Biochemist: The target is a bacterial thioredoxin-like fold domain-containing protein: MDIKILGPGCPKCHETEKVVREAVAEAGADAAVEKVTDVMQIAGYGVFGTPAVVIDGAVKCVGKVPKKDEVITWLKK

The starting design is an 82-residue minibinder: GPPPRISIRRLGEVRFLFEVIFIPEDDGVREEVRARAILDFDEKNGVVRILSLRSTIDSDEDDQKALIKEMFKMDYKKWKNQ

Backbone model:
């Protein structure tokens, strides 16, 4: 499972990373979590705001910090 | 989920209206998110200047502008060839 956190390091981006990593740990998911900070790479996902969360190529949210329960739900299929 | 819907309209010699509409692939019912920008594009130098930006998301404006500039440049090449 591949998880990308899109964002150049804004406060919401930092909070999103914390929430995602906590959800992965709590769910016991075998997931690789990567931050993407390069604007050209982020734009290539077709999003115009950050933070964004991408799981296996699917954009799950844009411009908000997801709740941990939402992320856990995404990790379980 | 569906890809973003992109619209480019020429308003003047270097001025364009750029609109992006996107629906996140969340399990729940989600509203469309959209951005609408009026911009000037210096094609020779690859420079985009955002004149105005209206967006439905609460995200840092400078980050949104940077992303819109890159998205516009990517989509402009396709639009120009129509």
């Amino acid at each position: 499972m591949d998880i990308k956190i899109l964002g150049p390091g804004c406060p919401k981006c930092h909070e999103t990373e914390k929430v995602v990593r906590e959800a992965v740990a709590e769910a016991g998911a075998d997931a690789a979590v990567e931050k993407v900070t390069d604007v050209m790479q982020i734009a290539g996902y077709g999003v115009f705001g950050t933070p964004a969360v991408v799981i296996d190529g699917a954009v799950k949210c844009v411009g908000k910090v997801p709740k941990k329960d939402e992320v856990i739900t995404w990790l379980k299929k | 989920g569906p890809p973003p819907r992109i619209s480019i309209r020429r308003l003047g010699e270097v001025r364009f209206l750029f609109e992006v509409i996107f629906i996140p692939e969340d399990d729940g019912v989600r509203e469309e998110v959209r951005a609408r920008a009026i911009l000037d594009f210096d094609e020779k130098n690859g420079v985009v200047r955002i004149l105005s930006l209206r967006s439905t998301i609460d995200s840092d404006e400078d980050d949104q502008k940077a992303l819109i500039k890159e998205m516009f440049k990517m989509d402009y090449k396709k639009w120009k060839n129509q």

Where do they meet?

Structural biologist: Binder strands 2 and 3, a loop and helix 1 surround target Phe48. The helix also covers target Val39, Met40 and Ile42, while strand 2 makes a backbone hydrogen bond with target Val59. All structures and binding changes here come from a prediction model, not from measurement.

Biochemist: What does Val33Ala + Ile57Thr do to the binder?

Structural biologist: Both original residues rest against target Phe48. Computed binding goes down. Both replacements still touch the ring, and Thr57 adds target Val62 and Gly63, but binder Glu25 loses its backbone bond to target Val59, which may explain the drop.

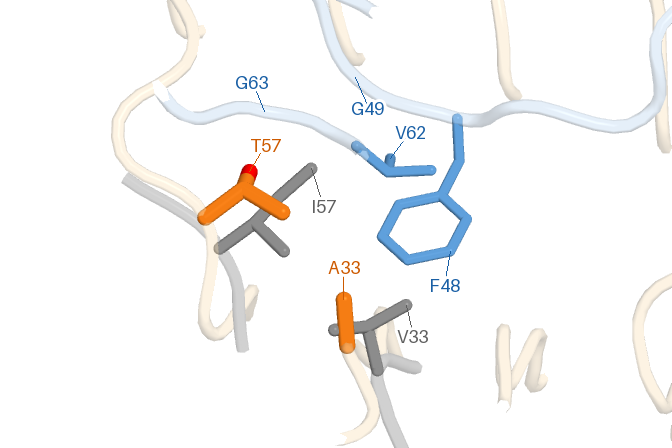
Ile57Thr + Val33Ala near target Phe48, Val62 and Gly63, with old side chains gray, new ones orange and target residues blue. Each close-up shows one of several predicted models, with close polar atoms joined by dashes; the discussion ignores those that don't recur across predictions.

Biochemist: And Pro24Ile + Asp63Ser?

Structural biologist: Pro24, in strand 2, grazes target Val59 to Cys61; helix residue Asp63 grazes target Pro8, Cys10 and Thr50. Predicted affinity falls sharply. No reliable pose emerges, so contacts cannot explain why.

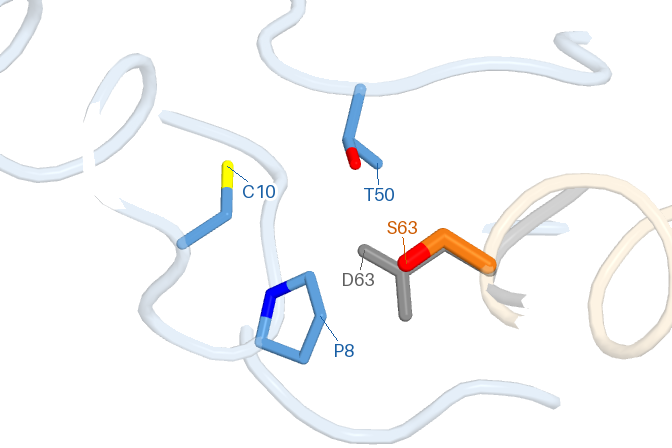
Asp63Ser, laid onto the parent's pose, near target Pro8, Cys10 and Thr50.

Biochemist: What about Glu25Asp + Arg30Asp, in the strands?

Structural biologist: Glu25 bonds to target Val59, and Arg30 forms a salt bridge with target Glu70 near the like-charged Lys64. Computed binding barely moves. Asp25 keeps the backbone bond, while Asp30 makes no lasting contact. Losing an attraction and a repulsion together may cancel out.

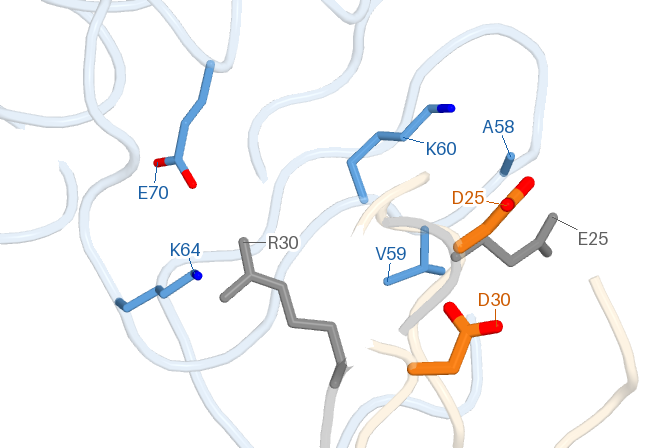
Glu25Asp + Arg30Asp with target Val59, Lys64 and Glu70.

Biochemist: How does Phe22Tyr + Leu67Tyr fare?

Structural biologist: Strand residue Phe22 touches target Val59 and Val62; helix residue Leu67 nestles among target Ile42, Ala43, Phe48 and Gly49. The pair is computed to be strongly unfavorable, with no dependable placement. Tyrosine may be too bulky and polar for leucine's hydrophobic niche.

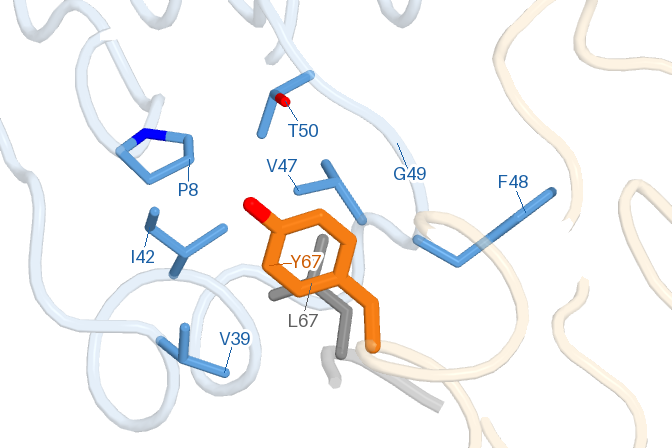
Leu67Tyr among target Ile42, Phe48 and Gly49.

Biochemist: And Pro4Leu + Ser59Leu?

Structural biologist: Pro4, in strand 1, lies against target Gly46, and loop residue Ser59 hydrogen-bonds to the backbone of target Thr50. Computed binding goes down steeply, leaving the pose uncertain. Leucine's side chain cannot make that bond and may crowd the loop.

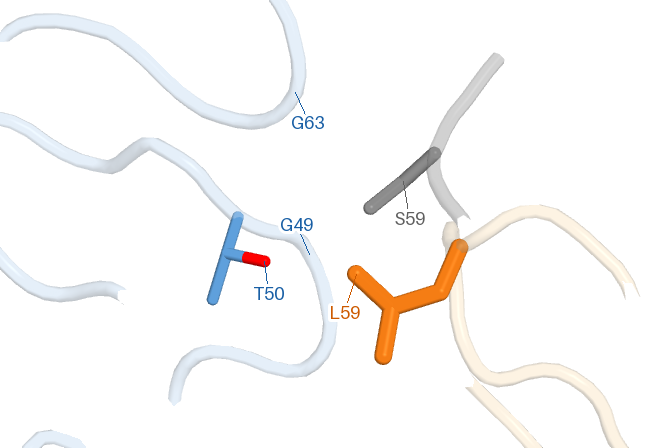
Ser59Leu beside target Gly49, Thr50 and Gly63.

Biochemist: What about Asp27Glu + Ser59Arg?

Structural biologist: Loop residue Asp27 skims target Thr73 and Trp74, while Ser59 bonds to target Thr50. This variant is expected to hurt badly. The model cannot place it confidently, perhaps because arginine needs far more room than serine.

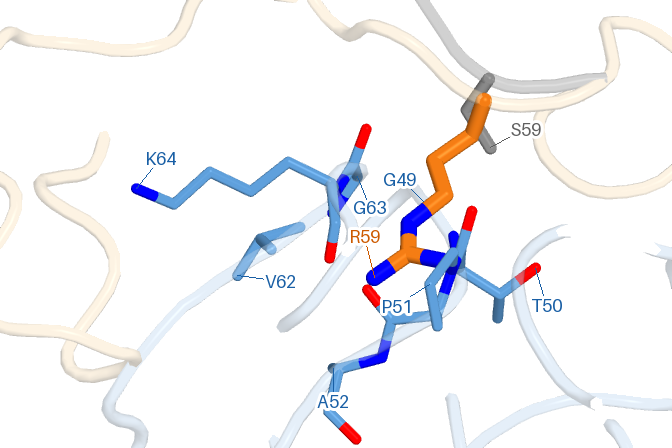
Ser59Arg, laid onto the parent's pose, near target Thr50, Val62 and Gly63.

Biochemist: What happens with Val33Met + Ala66Phe?

Structural biologist: Val33 touches target Phe48, and helix residue Ala66 just reaches target Val39. Predicted affinity falls a long way, with no trustworthy pose. Both substitutions add bulk, so either might obstruct the fit.

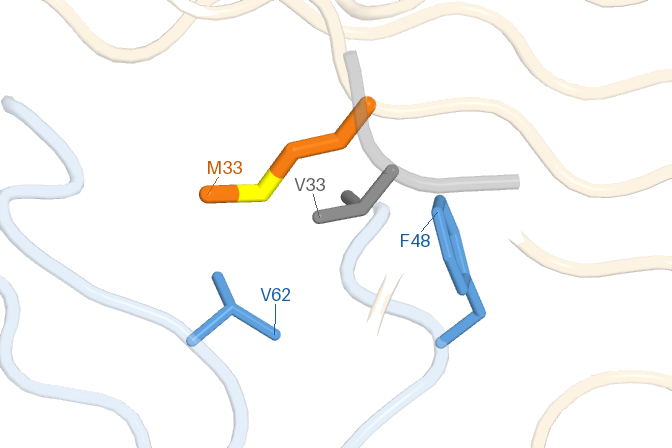
Val33Met near target Phe48 and Val62.

Biochemist: And Ile57Tyr + Met74Leu?

Structural biologist: Ile57 leans on target Phe48, and helix residue Met74 on target Met40. The variant is computed to be very unfavorable, and its position is unresolved. Tyrosine may fit poorly beside the ring, though the shorter Leu74 could contribute.

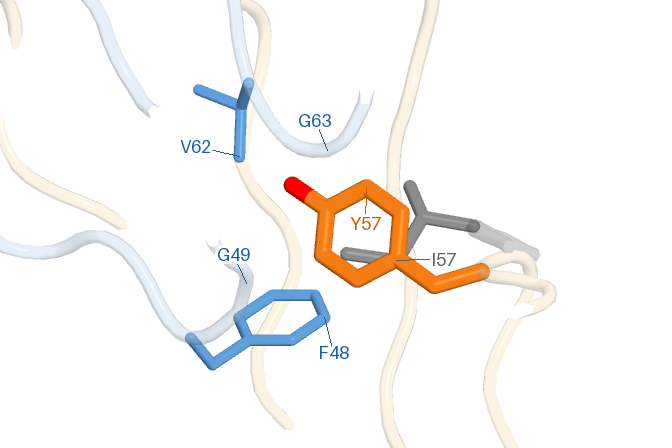
Ile57Tyr beside target Phe48, Val62 and Gly63.

Biochemist: How about Asp26Glu + Ser59Asp?

Structural biologist: Asp26, in strand 2, hydrogen-bonds to target Trp74, and Ser59 to target Thr50. Computed binding goes down. Asp59 keeps its bond, and Glu26 switches to a salt bridge with target Lys60. The backbone bond to target Val59 disappears, possibly outweighing that bridge.

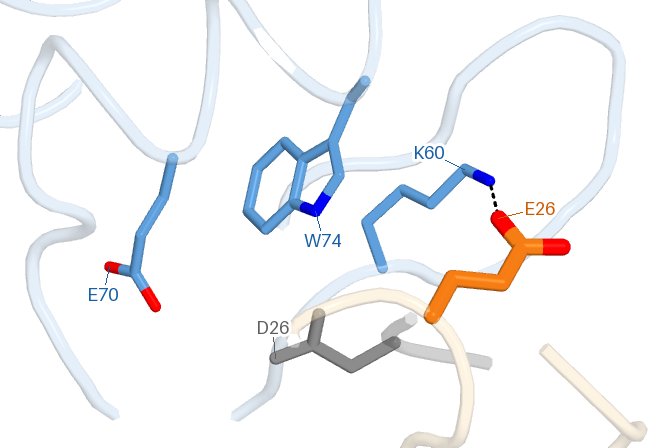
Asp26Glu with target Lys60, Glu70 and Trp74.

Biochemist: What does Phe22Gln + Val33Ala do?

Structural biologist: Phe22 covers target Val59 and Val62, and Val33 meets target Phe48. Predicted affinity is essentially unchanged, so the starting design remains the parent. Ala33 still touches the ring, and Gln22 hydrogen-bonds to the backbone of target Gly46, perhaps compensating for lost packing.

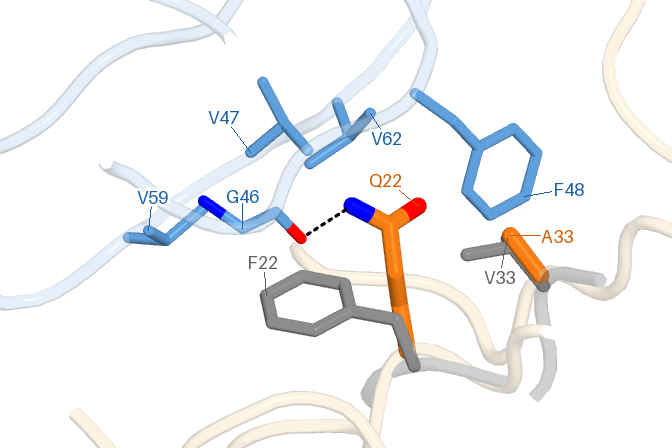
Phe22Gln + Val33Ala near target Gly46, Phe48, Val59 and Val62.

Biochemist: And Pro24Ile + Val33Ala?

Structural biologist: Pro24 only brushes target Val59 to Cys61, while Val33 sits against target Phe48. Predicted affinity rises, and this becomes the parent. Ile24 packs against target Val59, Lys60 and Val62, while Ala33 eases off the ring and binder Asp58 and Ser59 each lose a hydrogen bond. Isoleucine suits a strand and offers more hydrophobic surface, a plausible source of the gain, at least alongside Ala33.

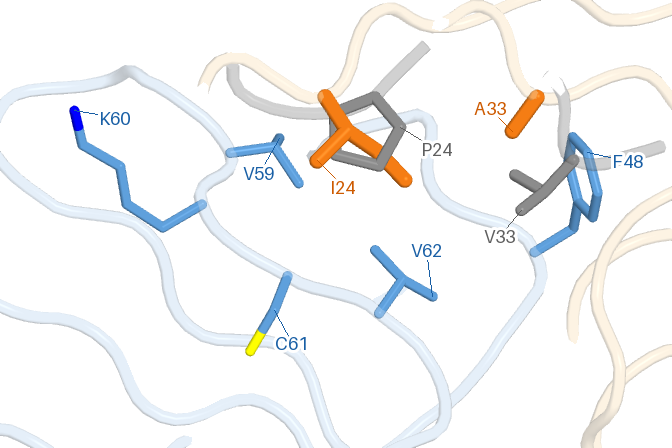
Pro24Ile + Val33Ala with target Phe48 and Val59 to Val62.

Biochemist: What about Phe22Ile + Val47Glu?

Structural biologist: In this parent, Phe22 touches target Val47, Phe48, Val59 and Val62. The binder's own Val47, in strand 4, has no stable target contact. Computed binding goes up, and both substitutions carry forward. Ile22 keeps only target Val47 and Phe48, and Glu47 gains no partner, so the contacts leave the improvement unexplained.

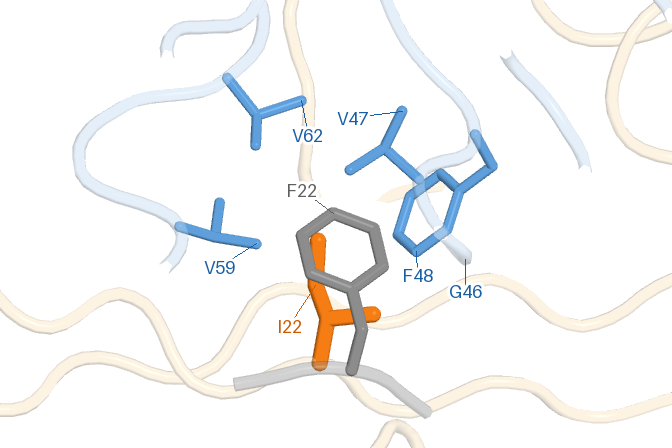
Phe22Ile near target Val47, Phe48, Val59 and Val62.

Biochemist: How does Phe16Tyr + Ile57Ala fare?

Structural biologist: Phe16, in strand 2, has no steady partner on the target; Ile57 touches target Phe48. The pair is expected to hurt. Tyr16 adds no contact and Ala57 still meets the ring, but binder Ile24 and Glu25 lose their hold on target Val59. A smaller residue at 57 may let the binder shift.

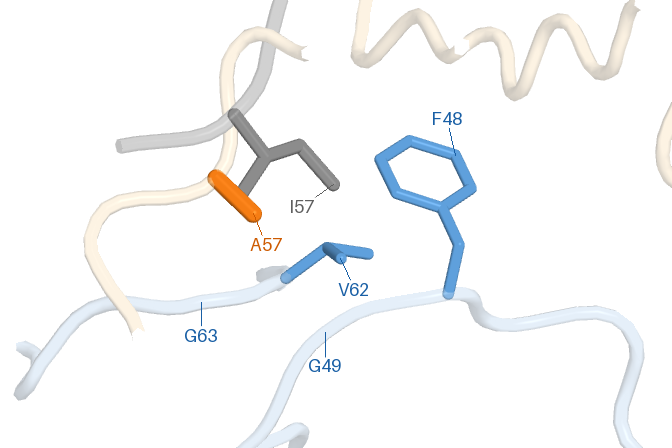
Ile57Ala beside target Phe48, Val62 and Gly63.

Biochemist: And Val20Ile + Glu70Leu?

Structural biologist: Val20, in strand 2, contacts target Phe48, and the binder's helix residue Glu70 contacts target Met40. Computed binding holds about level, so the parent stays. Ile20 keeps the ring, and Leu70 spreads over target Val39, Met40 and Ala43. Extra hydrophobic contact here apparently adds little.

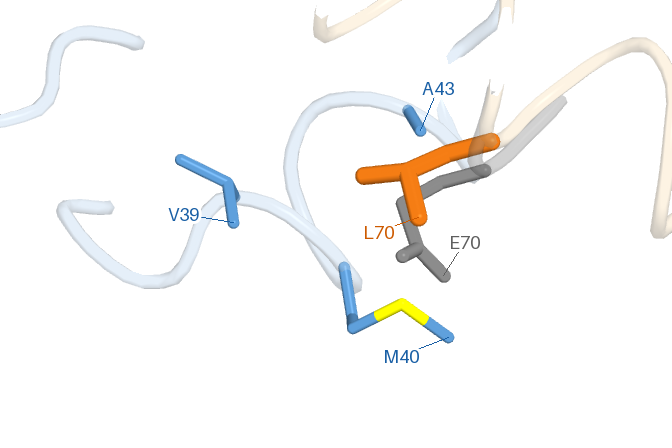
Glu70Leu near target Val39, Met40 and Ala43.

Biochemist: What happens with Pro4Lys + Ile22Arg?

Structural biologist: Pro4 now only grazes target Gly46, and Ile22 touches target Val47 and Phe48. The variant is computed to be favorable and becomes the parent. Lys4 packs against target Gly46. Arg22 hydrogen-bonds to the backbone of target Tyr45 and Gly46 and lies against Val59, while binder Asp63 gains a bond to target Thr50. Arginine's reach and hydrogen-bond donors probably suit those carbonyls, though Lys4 may share the credit.

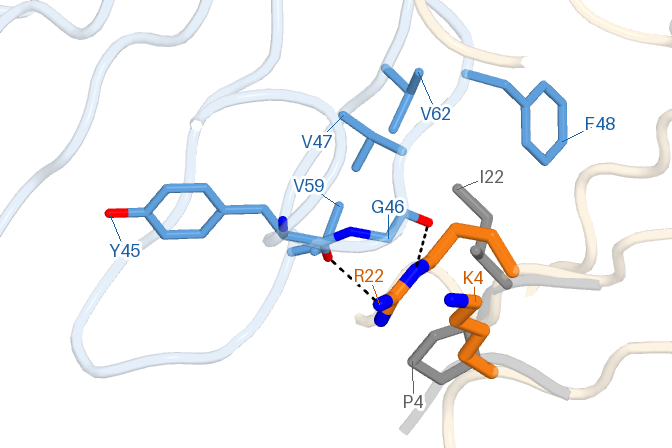
Ile22Arg + Pro4Lys with target Tyr45, Gly46 and Val59.

Biochemist: What about Gln64Glu + Leu67Tyr, in the helix?

Structural biologist: Gln64 skims target Phe48 and Gly49; Leu67 touches both, plus target Val39, Ile42 and Ala43. Predicted affinity falls drastically, with no convincing pose. Both variants containing Tyr67 behave this way, suggesting it fits poorly, although neither isolates it.

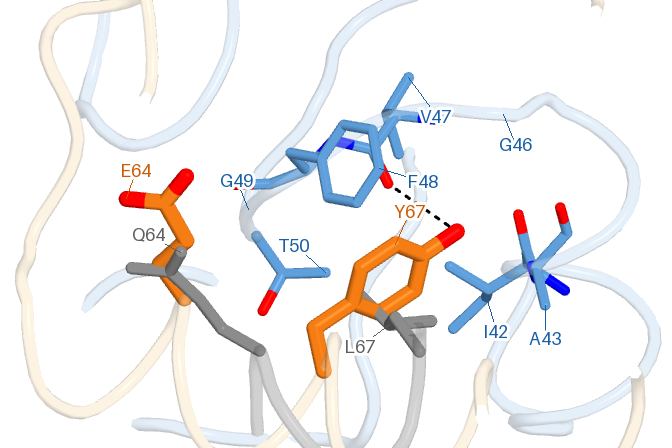
Leu67Tyr + Gln64Glu near target Ile42, Ala43, Phe48 and Gly49.

Biochemist: And Ala33Lys + Ala35Leu?

Structural biologist: Both alanines, in strand 3, touch target Phe48 in this parent. Computed binding goes down sharply. The replacements still meet the ring, but the hydrogen bonds from binder Glu25 to target Val59 and from binder Asp63 to target Thr50 vanish. The added bulk may displace the binder, despite new bonds from its Ser59 and Gln64.

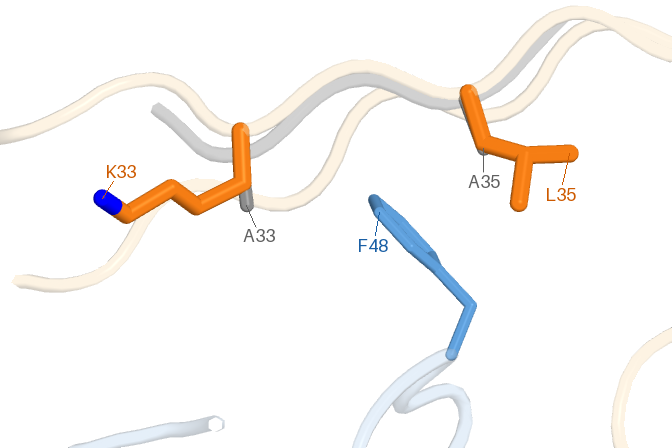
Ala33Lys + Ala35Leu beside target Phe48.

Biochemist: How about Asp26Tyr + Leu67Phe?

Structural biologist: Asp26 bonds to and rests on target Trp74, while Leu67 occupies the niche by target Ile42 and Phe48. The pair is expected to hurt. Tyr26 makes only glancing contacts, Phe67 trades target Ala43 for Thr50, and binder Arg22 and Asp63 each lose a hydrogen bond. Either aromatic ring could be disturbing the polar contacts.

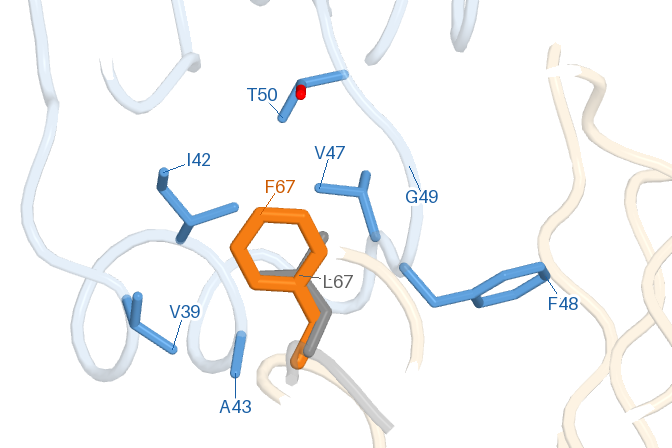
Leu67Phe among target Ile42, Ala43, Phe48 and Thr50.

Biochemist: Which design comes out best overall?

Structural biologist: The one carrying Pro4Lys + Phe22Arg + Pro24Ile + Val33Ala + Val47Glu. Its predicted binding is far better than the starting design's, and its interface is modelled confidently. Its sequence is: GPPKRISIRRLGEVRFLFEVIRIIEDDGVREEARARAILDFDEKNGEVRILSLRSTIDSDEDDQKALIKEMFKMDYKKWKNQ

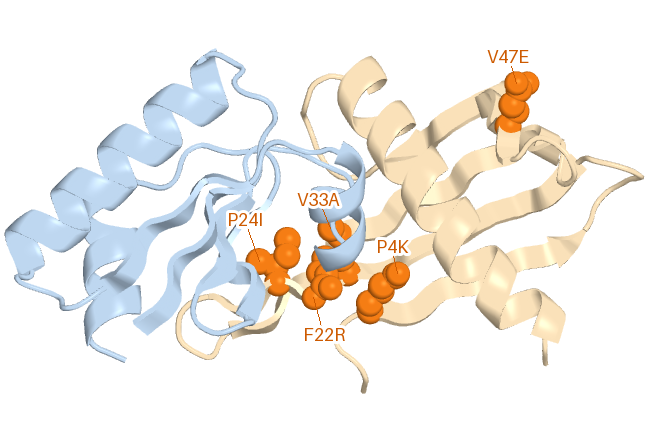
The final complex, with the target pale blue, the binder pale orange and side chains that differ from the start as orange spheres.

Biochemist: So what does this target want from a binder?

Structural biologist: The predictions favor a snug hydrophobic pocket around target Phe48, built from binder Val20, Ile57, Leu67, Ile68 and Met71, with small residues at 33 and 35. Along the target strand, they favor a branched hydrophobic residue at binder position 24, paired with Ala33, and a backbone bond from position 25 to target Val59. Polar anchors complete the fit: binder Arg22 to the backbone of target Tyr45 and Gly46, Asp26 to target Trp74, and Asp63 to target Thr50.

Because the substitutions come in pairs, individual preferences are inferences. Still, the predictions argue against aromatic rings at binder position 67, long side chains at 33 or 35, anything larger than serine at 59, and replacing Ile57. New contacts do not appear to compensate for losing the backbone bond to target Val59.